Mutations in a minibinder against an ABM domain-containing protein

Target, the ABM domain-containing protein: MPSASRPAPPYYAAIFTSRRRKQVRGKSDGYDLMSAEMANLVSSQSGFLGSESARRPDGVGITVAFFKDEASILAWRNNPDHSVAQRLGREKFYDEYELTIAKVERSYGWKWEGVEAKAKI

Starting binder: DREGRRLYPVSMKFFPRPDGSPPPHPVRMPLTREQAERLYRLIERFLEEFGDELSDELRRAFEEALEEIRRALS

Co-folded model of the target and the binder:
Amino acid sequence: MPSASRPAPPYYAAIFTSRRRKQVRGKSDGYDLMSAEMANLVSSQSGFLGSESARRPDGVGITVAFFKDEASILAWRNNPDHSVAQRLGREKFYDEYELTIAKVERSYGWKWEGVEAKAKI
Amino acid sequence: DREGRRLYPVSMKFFPRPDGSPPPHPVRMPLTREQAERLYRLIERFLEEFGDELSDELRRAFEEALEEIRRALS
């Protein structure tokens, strides 16, 4: 979920765009295991502010991970467990990927509260 | 180390260069015991569950990594 609990900007977004490698019929390549482990690990890292992910049926996916500063991004990049996942990404999980680092200067959001509390929009 | 915890040098080919590509040589990283043990369990679990899906080269690299961690902590 975007930003409702994040501090006010500025902070940083690490935007990871990838294309999943086709899996062999009926066989798991371990992607779900590694993704879950990395999500659990990053959630406890200092400076991590949350993430959002989505993947299309054709395998193109985007993960946006937010960090309070560039030092936190570097610490996560240098995390030894994350290094294993990075190697598996190159060997097995992805056909290609790109990482983009952006400084967030402004952020806002909106929620629909359901039947009892209607959004103004 | 910053909190007085002992650091163990662990060498692996997995540790990436700044551009994310694998290095041509093992890179040594100082790890706390907790970090090294967590890394060991991650690699071990992946080998147990998905080792047959790895190339021979990558499987060997994972096995060597387990040996390197054991050696560093011994």

All structures and binding effects described here are computed, and none has been measured.

1. In silico, the affinity of the L7R/V27P mutant falls far below that of the starting binder, which remains the template. Neither loop residue Leu7 nor strand residue Val27 steadily touches the target, yet the mutant has no reliable binding pose. Contacts do not explain this, although proline may disrupt the binder's second strand.

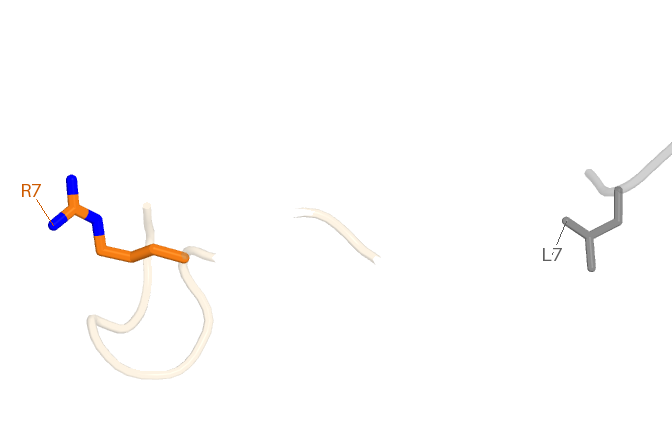
L7R overlaid on the template's pose, with the old side chain gray, the new one orange and no target residue (blue in these close-ups) near enough to draw. The close-ups each come from a single predicted structure, whose polar contacts are dashed; the description keeps to bonds found in a majority of the models.

2. F62W appears in the predictions to compromise binding severely. Phe62, on the binder's second helix, rests against the target's Val84 and Leu88. With tryptophan no convincing complex forms, perhaps because the indole is too bulky for this hydrophobic patch.

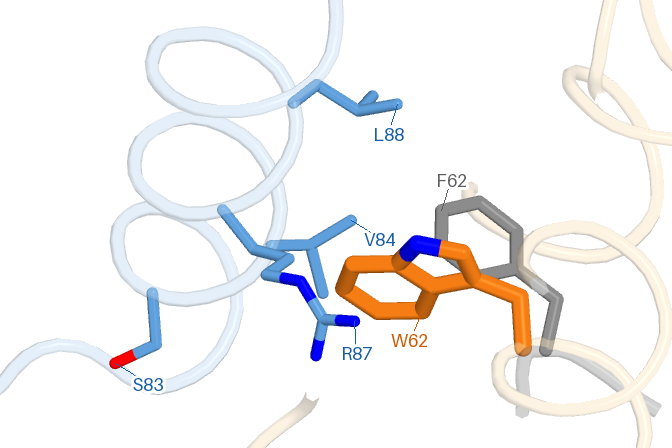
F62W overlaid on the template's pose, near target Ser83, Val84, Arg87 and Leu88.

3. The binder with L39R and F46L is expected to bind far less avidly than the template. On its first helix, Leu39 meets target Pro80 and Asp81, while Phe46 contacts target Gly30, Met34, Leu88 and Phe93. Either a buried charge or the loss of the ring could account for the now uncertain pose.

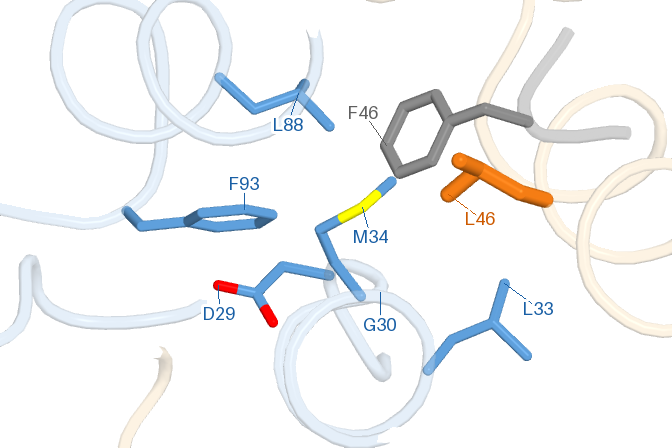
F46L with target Asp29, Gly30, Leu33, Met34, Leu88 and Phe93.

4. The predicted effect of L39I with F50L is to reduce binding sharply. Binder Phe50, also on the first helix, lies along target Ser28, Asp29, Gly30 and Leu33. Leucine may cover this stretch poorly, or isoleucine's branching may fit badly beside target Pro80, but the model settles on no pose that would tell.

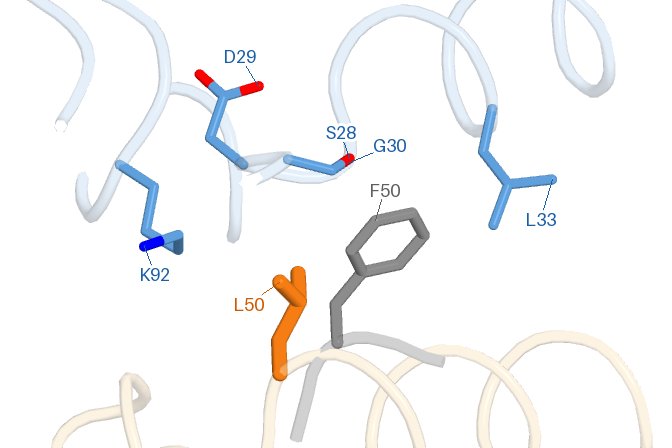
F50L with target Ser28, Asp29, Gly30, Leu33 and Lys92.

5. For F14E with L58I, the computed verdict is strongly unfavorable, and no dependable pose remains. Binder Phe14, in a loop, and Leu58, on the second helix, both lean on target Arg87, with Leu58 also reaching Glu91. Glutamate could in principle pair with the arginine, but nonpolar packing along that long side chain may matter more.

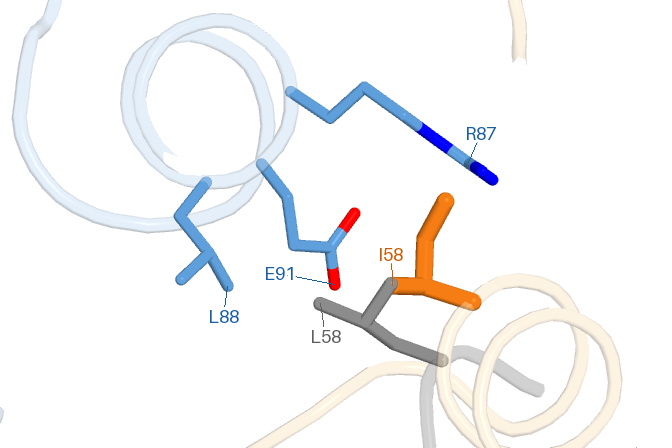
L58I with target Arg87, Leu88 and Glu91.

6. The modelled affinity of the F62N mutant declines steeply relative to the template, and its placement becomes unclear. A small polar amide is presumably a poor partner for target Val84 and Leu88. Taken with F62W, this suggests that both size and hydrophobicity matter here.

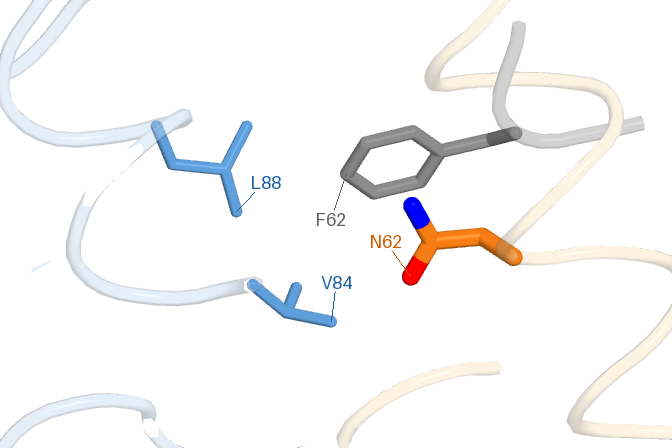
F62N with target Val84 and Leu88.

7. According to the calculations, L39Q badly impairs binding. Leucine's packing against target Pro80 and Asp81 gives way to an unresolved pose. This mutation isolates the position, which seems to need a nonpolar side chain and, if L39I contributed to its mutant's decline, a particular shape.

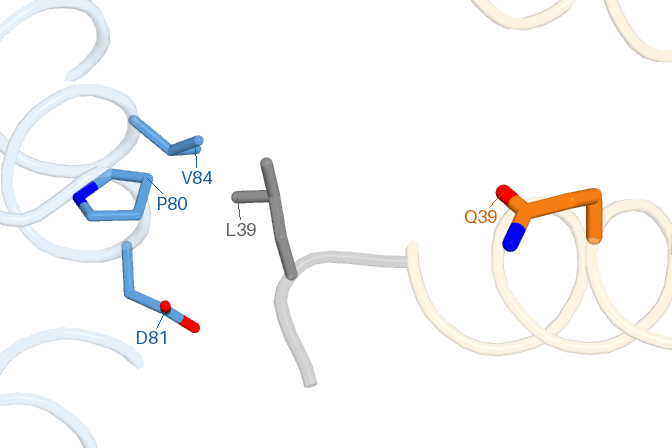
L39Q overlaid on the template's pose, near target Pro80, Asp81 and Val84.

8. The L42M binder is predicted to bind about as avidly as the template and is not retained. On the first helix, methionine keeps leucine's contacts with target Met34 and Asp81 but exchanges Glu37 for Val84. Binder Phe14 gains target Ser83 as binder Arg38 loses target Asp81, so the changes plausibly cancel.

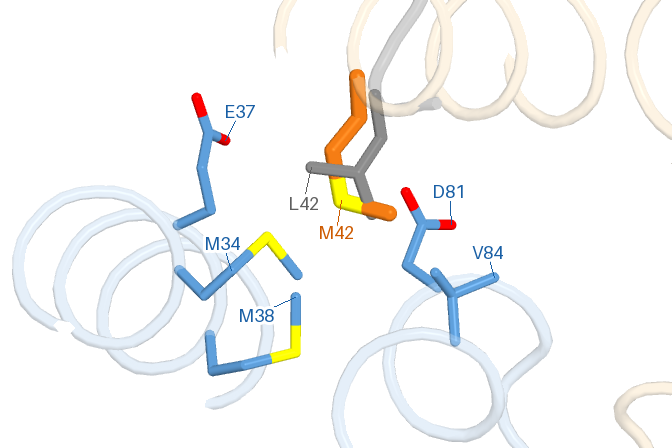
L42M with target Met34, Glu37, Met38, Asp81 and Val84.

9. Together, F50Y and F62L leave predicted binding essentially as it was, and the template stands. Tyrosine preserves the ring's contacts with target Ser28, Asp29, Gly30 and Leu33. Leu62 only grazes target Val84 and loses Leu88, which binder Leu58 now reaches. Leucine is thus tolerated at 62 in this pairing, possibly because its neighbor compensates.

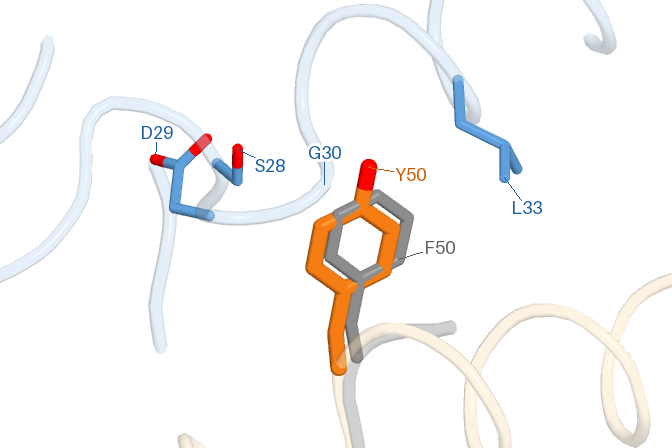
F50Y with target Ser28, Asp29, Gly30 and Leu33.

10. The modelled result for R45M is highly unfavorable. Arg45, on the binder's first helix, lies against target Leu33 and forms a salt bridge with Glu37. Methionine offers length without charge, and the absence of a credible complex suggests that the ion pair is important.

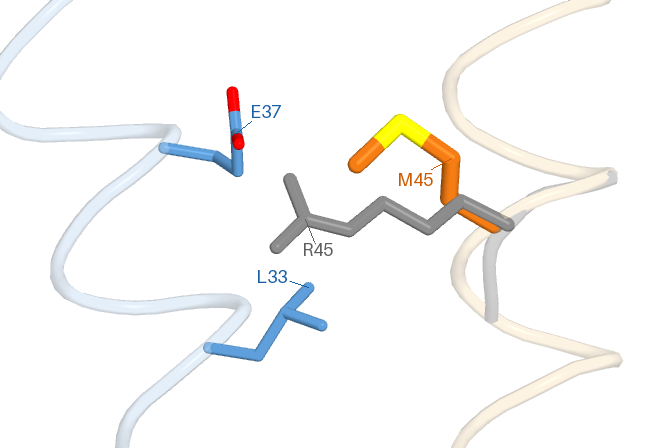
R45M overlaid on the template's pose, near target Leu33 and Glu37.

11. With L42A and F50Y, computed affinity drops far below the template's, leaving no well-defined pose. Since Tyr50 was accommodated in mutant 9, suspicion falls on alanine, which is probably too short to replace leucine against target Met34, Glu37 and Asp81.

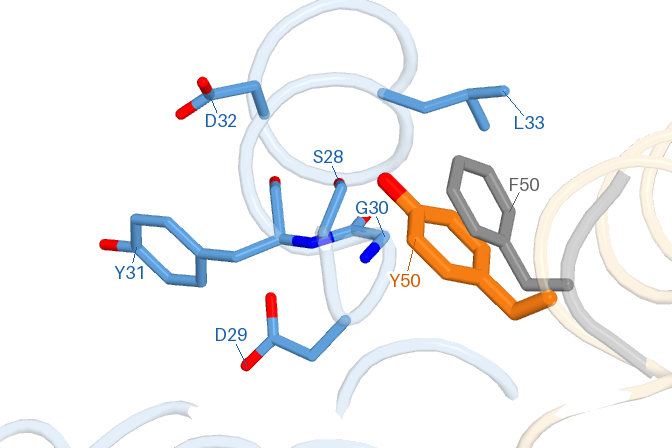
F50Y overlaid on the template's pose, near target Ser28 through Leu33.

12. In the model, K13R with P22F appears to boost binding, and this mutant becomes the template. Both sites lie in binder loops. Arg13, like the lysine, only brushes target Arg87, whereas residue 22 moves from target Arg90 to Arg87, and binder Pro18 loses its backbone hydrogen bond to target Arg77. An aromatic ring against arginine could explain the gain, though neither mutation is tested alone.

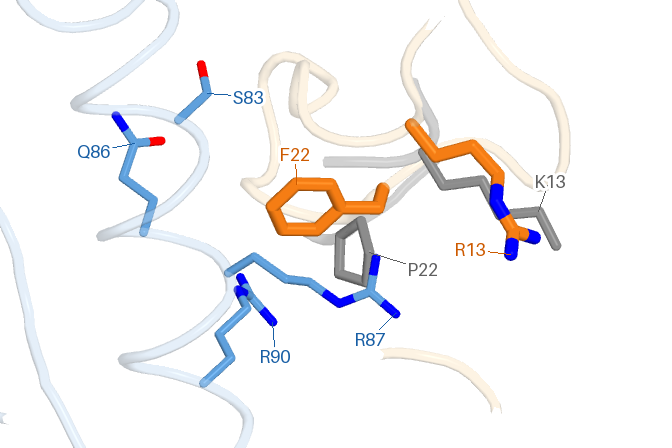
P22F and K13R with target Ser83, Gln86, Arg87 and Arg90.

13. The binder carrying R38E and E53I is predicted to bind much less avidly than the new template, with no trustworthy pose. On the template's first helix, Arg38 contacts target Leu41 and Asp81, and Glu53 forms a salt bridge with target Lys92. Glu38 may repel the aspartate, and Ile53 cannot pair with the lysine, so either could be responsible.

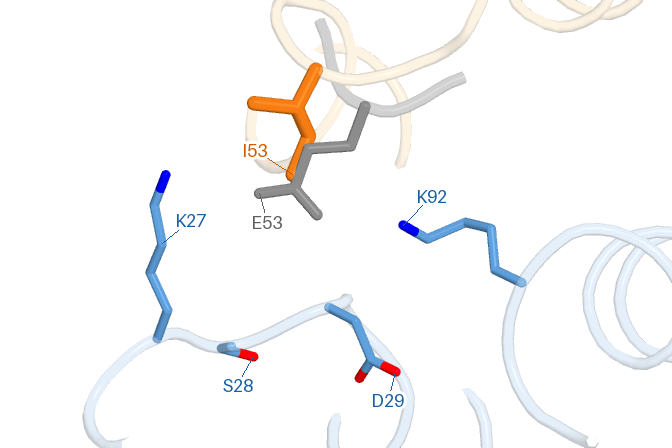
E53I overlaid on the template's pose, near target Lys27, Ser28, Asp29 and Lys92.

14. F15W makes little difference to expected binding and is not carried forward. In the template, loop residue Phe15 makes only glancing contact with target Ser83, while tryptophan sits against both Pro80 and Ser83. Binder Pro18 regains its hydrogen bond to target Arg77, but binder Met29 loses target Pro80, which may offset the gains.

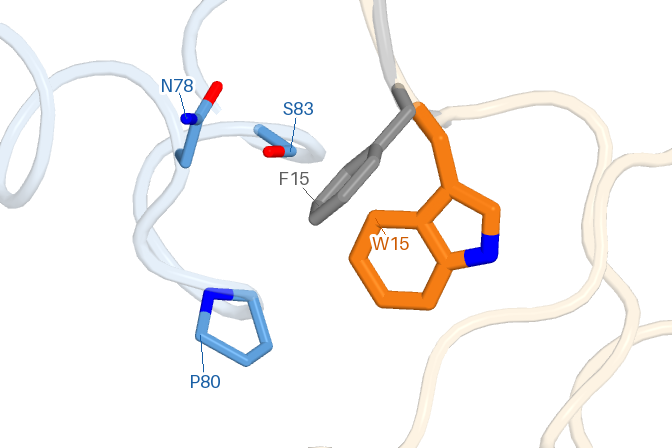
F15W with target Asn78, Pro80 and Ser83.

15. The prediction for F46Y is favorable, and the mutation joins the template. Tyrosine keeps the contacts with target Gly30, Met34 and Leu88, gives up Lys92 and Phe93, and hydrogen-bonds to the backbone of Asp29. The hydroxyl probably anchors this target loop while the ring still covers the nonpolar surface.

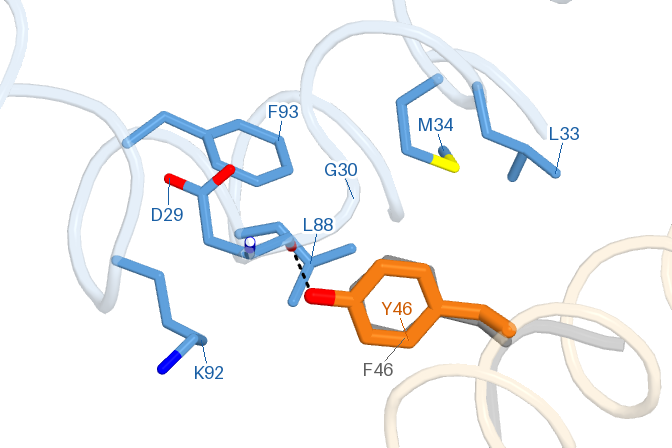
F46Y with target Asp29, Gly30, Leu33, Met34, Leu88, Lys92 and Phe93.

16. In silico, the M29A/R45E mutant loses much of the template's affinity and cannot be placed with confidence. Alanine shortens binder Met29, a second-strand residue touching target Pro80, and Glu45 sets a like charge opposite target Glu37. Given R45M, the lost salt bridge could suffice, leaving the effect of M29A unknown.

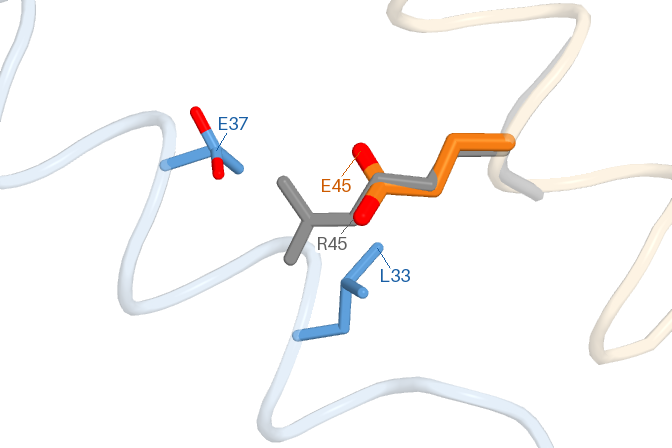
R45E overlaid on the template's pose, near target Leu33 and Glu37.

17. G4S with M12I is calculated to strengthen binding, and both are kept. Neither binder position, in a loop and the first strand respectively, holds a lasting target contact before or after. Elsewhere, binder Phe15 shifts from target Pro80 to Asn78, binder Pro16 gains target Ser83, and binder Leu42 gains target Val84. The benefit is presumably indirect and cannot be assigned to either mutation.

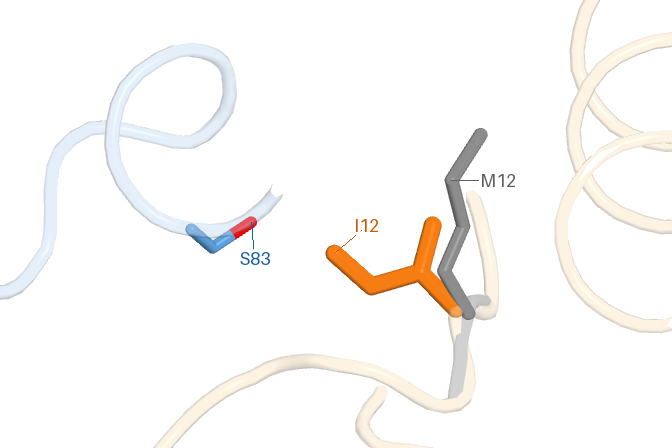
M12I with target Ser83.

The best design overall combines G4S, M12I, K13R, P22F and F46Y. It is predicted to bind far better than the starting binder, through a confidently modelled interface.

Final binder: DRESRRLYPVSIRFFPRPDGSFPPHPVRMPLTREQAERLYRLIERYLEEFGDELSDELRRAFEEALEEIRRALS

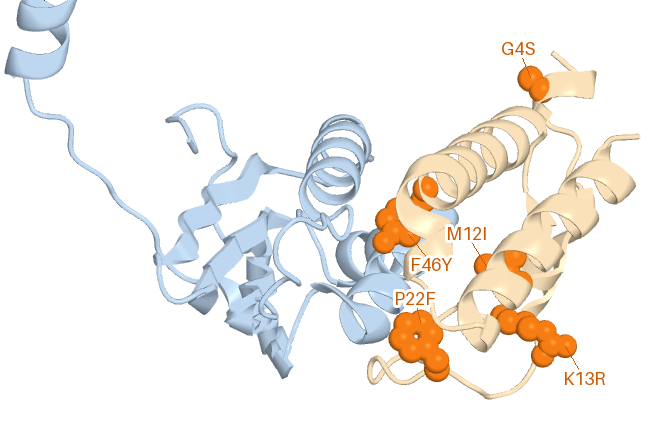
The final complex, with the target pale blue, the binder pale orange and side chains that differ from the start shown as orange spheres.

Against this target, the predictions favor a nonpolar core on the binder's helices. Leu39 covers target Pro80 and Asp81, leucine or methionine at 42 meets target Met34, and phenylalanine at 62 rests on target Val84 and Leu88, with leucine tolerated there alongside F50Y. Aromatic rings suit the target loop from Ser28 to Gly30: tyrosine at binder position 46, for its backbone hydrogen bond, and phenylalanine or tyrosine at 50.

Around this core, the models favor complementary charges, most clearly binder Arg45 opposite target Glu37. In the final complex, binder Arg38 also pairs with target Asp81, and binder Glu53 with target Lys27. Binder Phe14, Phe22 and Leu58 surround target Arg87, although their individual contributions are not isolated.

The predictions argue most directly against glutamine at binder position 39, tryptophan or asparagine at 62, and removal of the positive charge at 45. On the weaker evidence of paired mutations, they also discourage alanine at 42, loss of the rings at 14, 46 and 50, and proline in the second strand.